A binder at this site on a bacterial RelE-family toxin had to cover hydrophobic and aromatic side chains while also satisfying the acidic groups around them. The surface was largely helical, with short stretches of strand and loop alongside, so greasy and charged groups had to be met close together. The structures and all binding effects described here came from prediction, and none was measured in a laboratory.

Target sequence: MPRLEFSDRFADDLSRVTSCKVEANIYAALDNVEAFGEFGSRLIPDSILRVFGEGVRKMVVSPFGLIYTYYPEKDLVAIEALIGWRTAR

Starting nanobody sequence: EVQLVESGGGVVQPGGSLRLSCVASRIISGIGIMAWYRQTPGNQRDWLATISSGGNTNYADSVKGRFTVSRDNAKNTVYLQMNSLRPEDTALYYCRDELRKYWGQGTLVTVSS

Backbone model:
């Protein structure tokens, strides 16, 4: 299973989550990215691609999208951001 | 903000064992992904082990087979069981909340005859 690395942006995004239930769902989504991250959605809005690059993937964690990049040659997943649907215009 | 407090460090002879604890406070839903690091004087902190919220673990090659990371979510605590300790394991040991990038204060482990 790949190693996960977390951006400063993600840490900041996570700090603004105040719901215990949403936070627990984010933890579960990170477990899913670790296990299944190469199958995450590549249907990414252009506004997100401009910021994070064309290699990013998304996993839904309602009401957010978890944005990450998978580096198979490094056996690494970079967790980039936690984006609400209205933030990613 | 999360606070992390390590304990269980001490002096032990080569071949001995220690169990370190890291207790997290000021958390709303529990601990997420947690890791152990260690640091010797003049060097960067070295990653040792990571445990995910689901209990999946990864280890650095230098400790694989000797160290075991575990968690008790009811107590918001992560443990590092260190077996077959060697003098080169002497270091200041830190836990880290990998999601929020918070460090504990460290606990000292000395392995000496």
């Amino acid at each position: 299973m790949p190693r996960l690395e977390f951006s400063d942006r993600f840490a900041d995004d996570l700090s603004r989550v105040t719901s215990c239930k949403v936070e627990a769902n984010i933890y579960a989504a990170l477990d899913n990215v670790e296990a299944f991250g190469e199958f995450g959605s590549r249907l990414i809005p252009d506004s997100i691609l401009r910021v994070f690059g064309e290699g990013v993937r998304k996993m839904v964690v309602s009401p957010f999208g978890l944005i990450y990049t998978y580096y198979p040659e490094k056996d690494l997943v970079a967790i980039e951001a936690l984006i609400g649907w209205r933030t990613a215009r | 903000e999360v606070q992390l407090v390590e304990s269980g460090g001490g002096v032990v002879q080569p071949g001995g064992s220690l169990r370190l604890s890291c207790v997290a406070s000021r958390i709303i839903s529990g601990i997420g992904i947690m890791a152990w690091y260690r640091q010797t004087p003049g060097n960067q902190r070295d990653w040792l082990a990571t445990i995910s919220s689901g209990g999946n673990t990864n280890y650095a090659d230098s400790v694989k087979g000797r160290f075991t990371v575990s968690r008790d979510n009811a107590k918001n605590t992560v443990y590092l069981q260190m077996n077959s300790l060697r003098p080169e394991d002497t270091a200041l040991y830190y836990c880290r909340d990998e999601l929020r990038k918070y460090w504990g204060q460290g606990t000292l482990v000395t392995v000496s005859s």

Residues were numbered sequentially along each chain, without an antibody numbering scheme. In the starting model, the nanobody's CDR1 lay against target Thr18, Cys20, Glu23 and Tyr27, and its CDR2 hydrogen-bonded to target Asp31. CDR3 set Leu99 into a hydrophobic patch, followed by two basic residues that paired with target carboxylates. Each candidate changed the nanobody and was compared with the working design, the best one up to that point.

Changing lysine 101 to histidine in CDR3 was computed to be unfavorable. The lysine had formed a salt bridge with target Asp8 and a hydrogen bond to the backbone of target Phe6, whereas the variant could not be placed reliably. Histidine is shorter and mostly uncharged at neutral pH, which probably made it a poor partner for the aspartate.

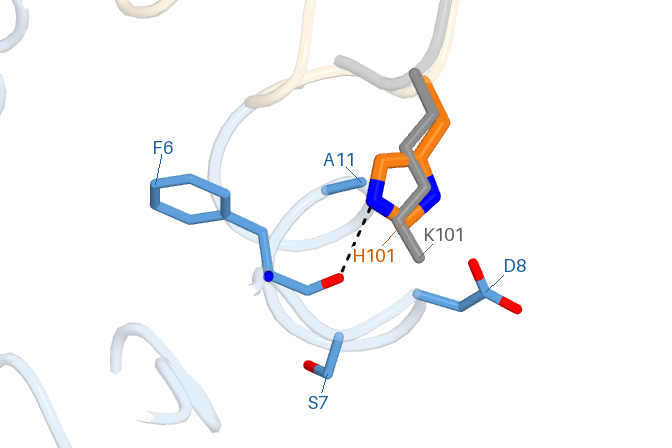
Lysine 101 to histidine near target Phe6, Ser7, Asp8 and Ala11, with the old side chain in gray, the new one in orange and target residues in blue. In every panel, a dashed line is a polar contact in that particular model; the text counts only contacts that most of the models share.

With glycine 54 to arginine in CDR2 and glutamate 98 to glutamine in CDR3, computed binding went down. The glycine backbone had hydrogen-bonded to target Asp31, and the glutamate had rested against target Phe6. No dependable arrangement emerged for the variant, and the loss could not be assigned to either change.

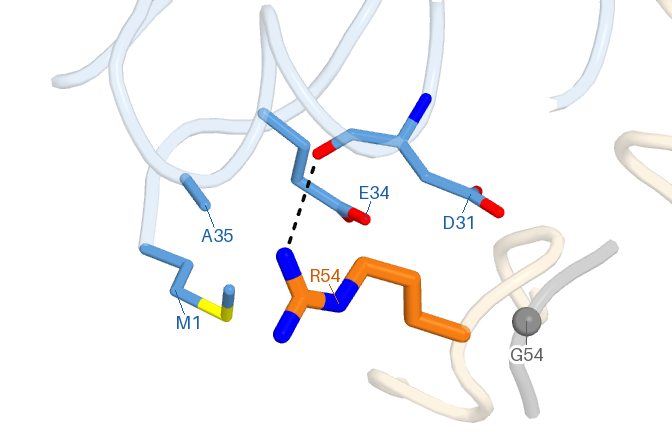
Glycine 54 to arginine, with target Met1, Asp31, Glu34 and Ala35.

Isoleucine 28 to glutamine and isoleucine 31 to tryptophan, both in CDR1, were together computed to be unfavorable. The first isoleucine had touched target Thr18, Cys20 and Glu23, while the second only grazed target Tyr27. The new complex was uncertain, leaving open whether added polarity, added bulk or both were responsible.

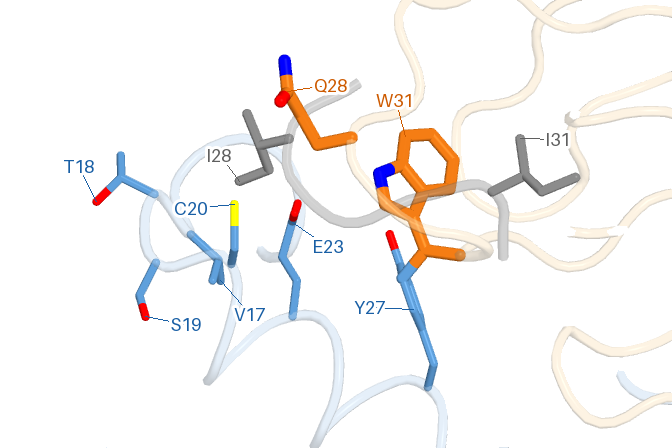
Isoleucine 28 to glutamine and isoleucine 31 to tryptophan, with target Thr18, Cys20, Glu23 and Tyr27.

Leucine 99 to isoleucine in CDR3 left computed binding about level. Both isomers contacted target Phe6, Phe10, Leu14 and Tyr27, but isoleucine traded target Leu30 for Ala11, and nanobody Ile28 lost its contacts. The hydrophobic patch apparently accepted either branching pattern, and leucine was retained.

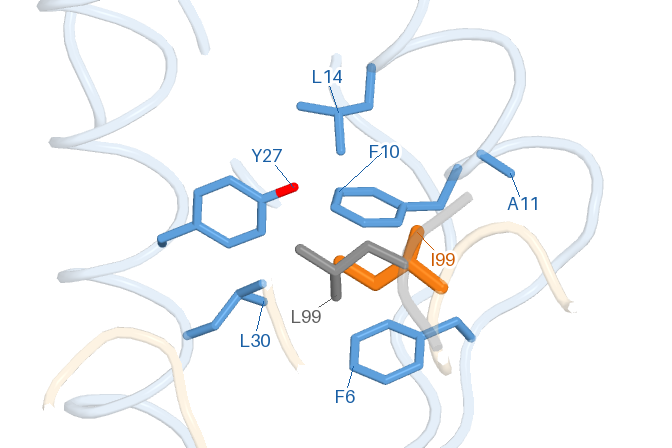
Leucine 99 to isoleucine among target Phe6, Phe10, Ala11, Leu14, Tyr27 and Leu30.

Computed binding went down when the next candidate changed glycine 54 to tyrosine. The glycine had brought the CDR2 backbone within hydrogen-bonding distance of target Asp31, but the tyrosine variant had no well-defined placement. A large ring may have obstructed that close approach.

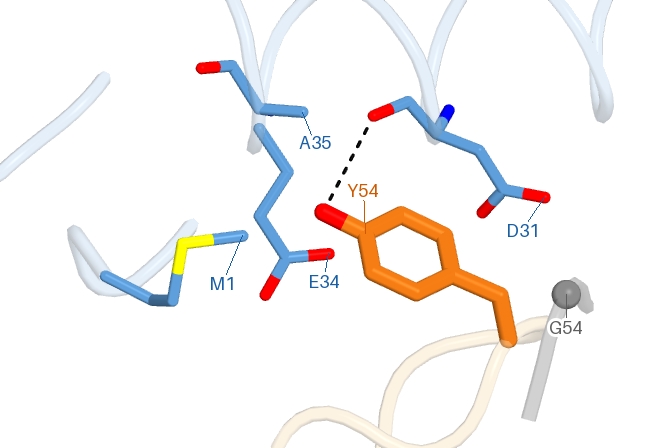
Glycine 54 to tyrosine beside target Met1, Asp31, Glu34 and Ala35.

In CDR1, serine 29 to tyrosine was computed to be unfavorable. The serine had sat against target Cys20 and Glu23, bonding to the glutamate through both backbone and side chain. The variant's position was unresolved. Tyrosine keeps a hydroxyl but holds it much farther out, probably too far to reproduce that geometry.

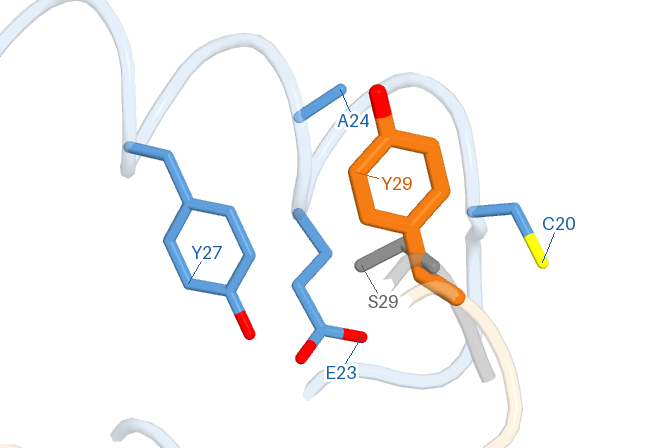
Serine 29 to tyrosine, with target Cys20, Glu23, Ala24 and Tyr27.

Isoleucine 28 to asparagine, combined with glycine 54 to alanine, made little difference to computed binding. The asparagine kept target Cys20 but gave up Thr18 and Glu23. The alanine only brushed target Asp31, and the hydrogen bonds to that aspartate from nanobody positions 53 and 54 disappeared. The contacts did not explain why these losses were tolerated, and neither change was kept.

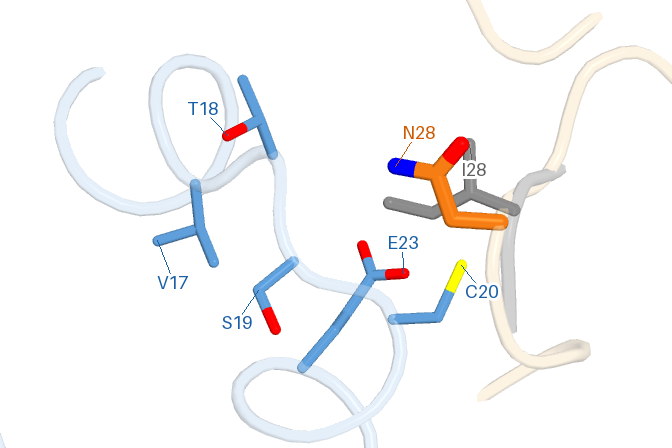
Isoleucine 28 to asparagine near target Thr18, Ser19, Cys20 and Glu23.

For serine 53 to proline in CDR2 with arginine 100 to tryptophan in CDR3, computed binding went down. The serine had hydrogen-bonded to target Asp31. The arginine had lain along target Leu14, paired with Glu23 and hydrogen-bonded to Tyr27. The variant yielded no trustworthy complex, and since both changes removed polar partners, either could have contributed.

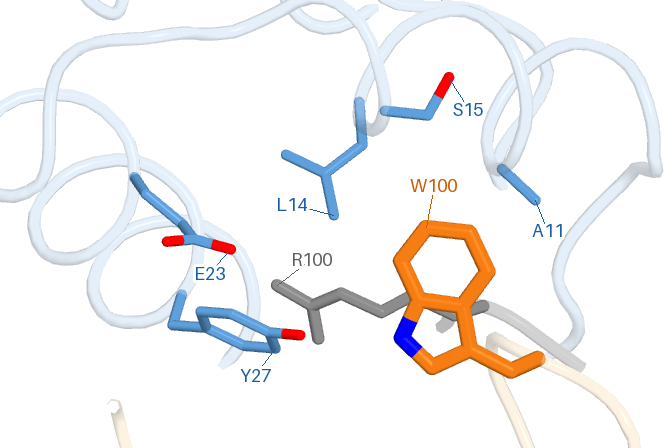
Arginine 100 to tryptophan, with target Leu14, Glu23 and Tyr27.

On its own, glutamate 98 to methionine was computed to be unfavorable. The glutamate's only target contact had been Phe6, and the variant could not be positioned with confidence. Methionine would ordinarily suit an aromatic neighbor, so that contact offered no explanation.

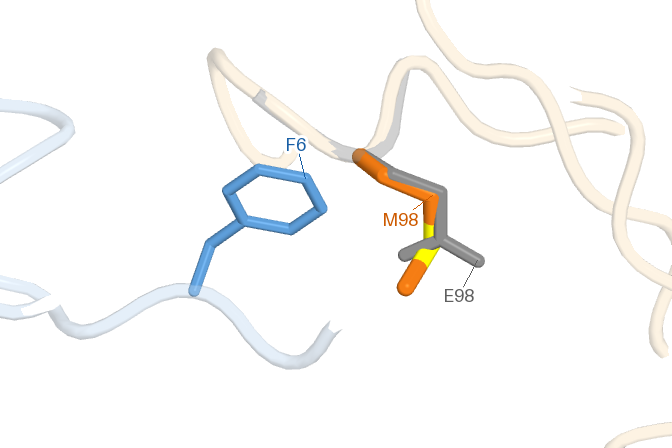
Glutamate 98 to methionine next to target Phe6.

Serine 29 to leucine sent computed binding down. Leucine could not supply the serine's side-chain hydrogen bond to target Glu23, and the complex became indeterminate. Together with the tyrosine result, this suggested that the position needed a small polar side chain.

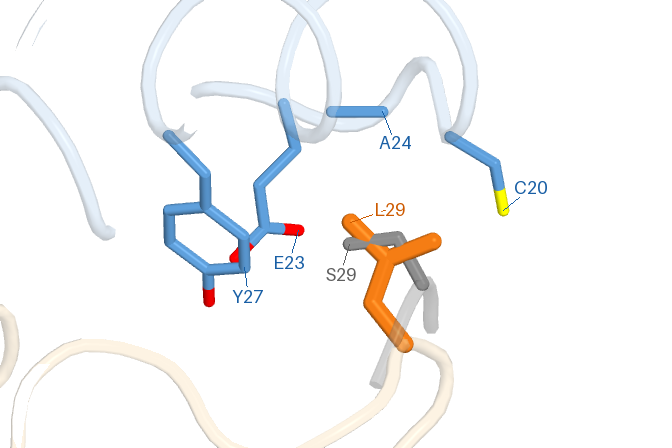
Serine 29 to leucine, with target Cys20, Glu23, Ala24 and Tyr27.

After isoleucine 28 to leucine, computed binding went up by a large margin. Leucine preserved the contacts with target Thr18, Cys20 and Glu23 and also reached Ser19. Its branch lies farther from the backbone, which may have fitted it better to this junction of target loop and helix. Since the earlier asparagine-containing candidate had held level, shape seemed a likelier explanation than hydrophobicity alone. This candidate became the working design.

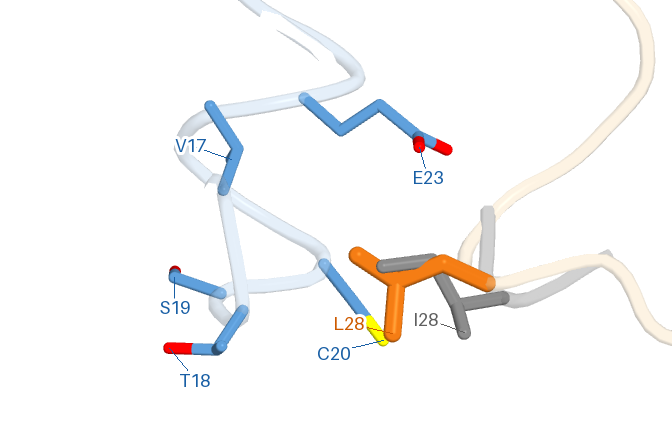
Isoleucine 28 to leucine beside target Thr18, Ser19, Cys20 and Glu23.

Serine 53 to phenylalanine was computed to be strongly unfavorable. In the new working design, the serine lay against target Tyr27 and hydrogen-bonded to both its backbone and target Asp31. Phenylalanine still touched the tyrosine but made neither bond, suggesting that an aromatic contact could not replace the hydroxyl.

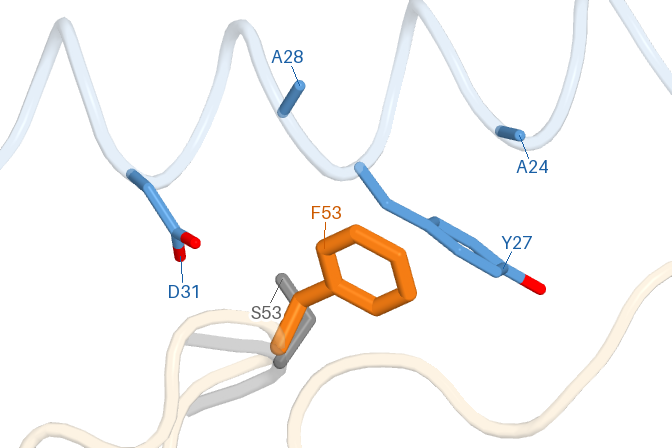
Serine 53 to phenylalanine, with target Ala24, Tyr27, Ala28 and Asp31.

Computed binding went down sharply for asparagine 56 to histidine in CDR2 together with glutamate 98 to methionine. The original residues had touched target Met1 and Phe6, respectively, and the variant found no convincing placement. The methionine had already been unfavorable alone, so this result could not be pinned on the histidine.

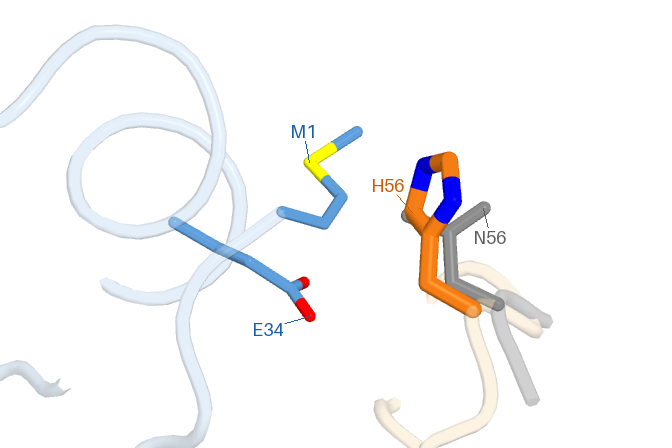
Asparagine 56 to histidine near target Met1 and Glu34.

Serine 53 to proline, this time alone, was computed to be highly unfavorable. The serine's hydrogen bonds to target Tyr27 and Asp31 gave way to an uncertain complex. Proline lacks a hydroxyl, as phenylalanine does, and it may also have distorted CDR2 by constraining the backbone.

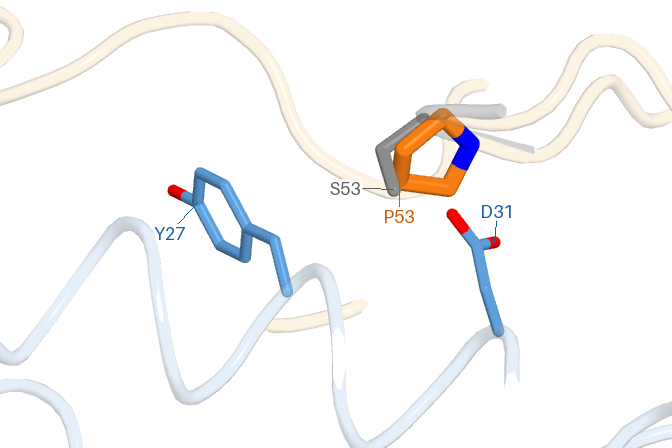
Serine 53 to proline, with target Tyr27 and Asp31.

Isoleucine 33 to threonine in CDR1 was computed to be favorable. Both residues touched target Phe6, and the differences appeared elsewhere. Nanobody Asn56 gained contact and a hydrogen bond with target Glu34, and nanobody Lys101 settled against target Asp8, while nanobody Ser53 lost its bond to the target Tyr27 backbone. The smaller side chain may have let the loops reseat slightly. The change joined Leu28 in the working design.

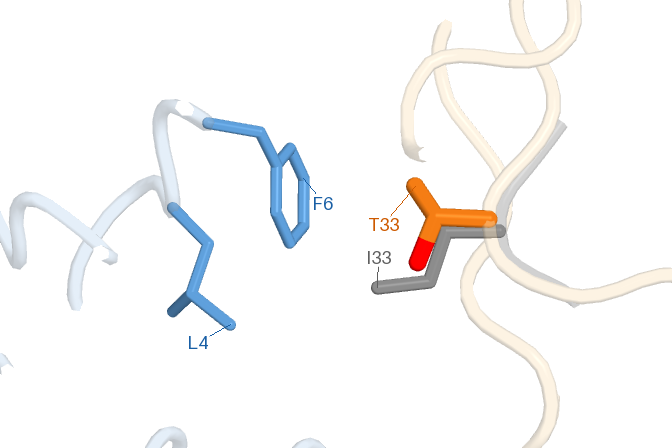
Isoleucine 33 to threonine beside target Leu4 and Phe6.

With asparagine 56 to histidine and asparagine 58 to arginine, both in CDR2, computed binding went up. Histidine stayed against target Met1 and Glu34 but lacked the hydrogen bond to the glutamate, and nanobody Lys101 lost contact with target Ala11. Asparagine 58 had made no consistent contact, whereas the longer arginine bonded to the target Met1 backbone and lay against target Arg3. Extending the interface to the target's N-terminus plausibly helped, although neither change was tested alone. Both entered the working design.

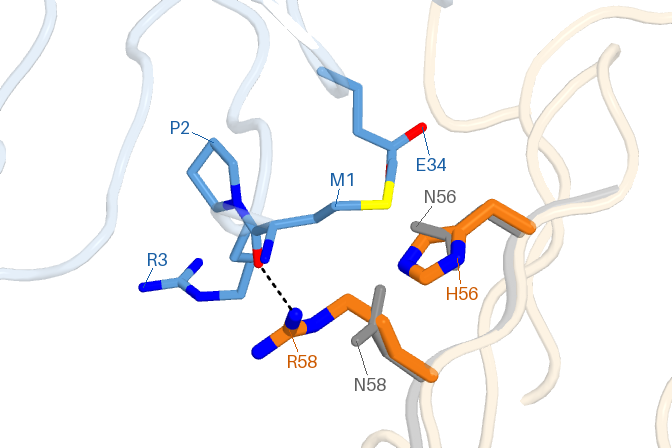
Asparagine 56 to histidine and asparagine 58 to arginine, with target Met1, Pro2, Arg3 and Glu34.

Glycine 32 to serine in CDR1 was computed to be roughly neutral. The serine contacted target Tyr27, which the glycine had only skimmed, but nanobody Ser53 lost its own contact with that residue. The two effects may have offset each other, and glycine was retained.

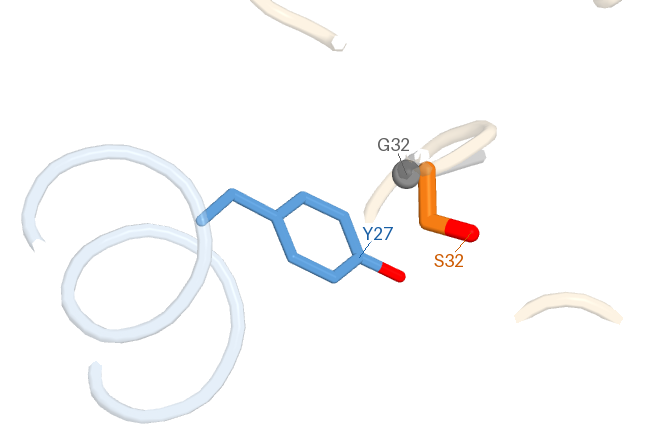
Glycine 32 to serine next to target Tyr27.

The best design overall carried Leu28, Thr33, His56 and Arg58. Its computed binding was far above that of the starting nanobody, and its interface was predicted with confidence.

Final nanobody sequence: EVQLVESGGGVVQPGGSLRLSCVASRILSGIGTMAWYRQTPGNQRDWLATISSGGHTRYADSVKGRFTVSRDNAKNTVYLQMNSLRPEDTALYYCRDELRKYWGQGTLVTVSS

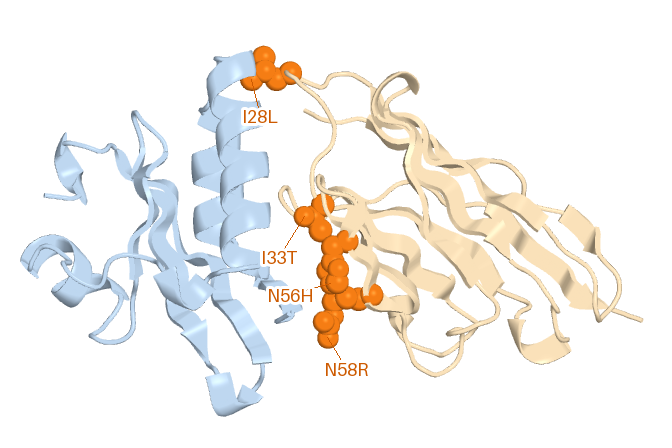
The whole final complex, with the target in pale blue, the nanobody in pale orange and side chains that differ from the start as orange spheres.

The predictions favored a branched hydrophobic residue at nanobody position 99, covering target Phe6, Phe10, Leu14 and Tyr27, with polar partners for the surrounding acids. These were nanobody Lys101 for target Asp8, nanobody Ser29 and Arg100 for target Glu23, and nanobody Ser53 and the Gly54 backbone for target Asp31, although the arginine was never varied alone. At the edges, the predictions favored leucine at nanobody position 28 against target residues 18 to 20, threonine at 33 beside target Phe6, and the His56 and Arg58 pair at the target's N-terminus. They disfavored bulky replacements at nanobody positions 29, 53 and 54, proline at 53, methionine at 98 and histidine at 101.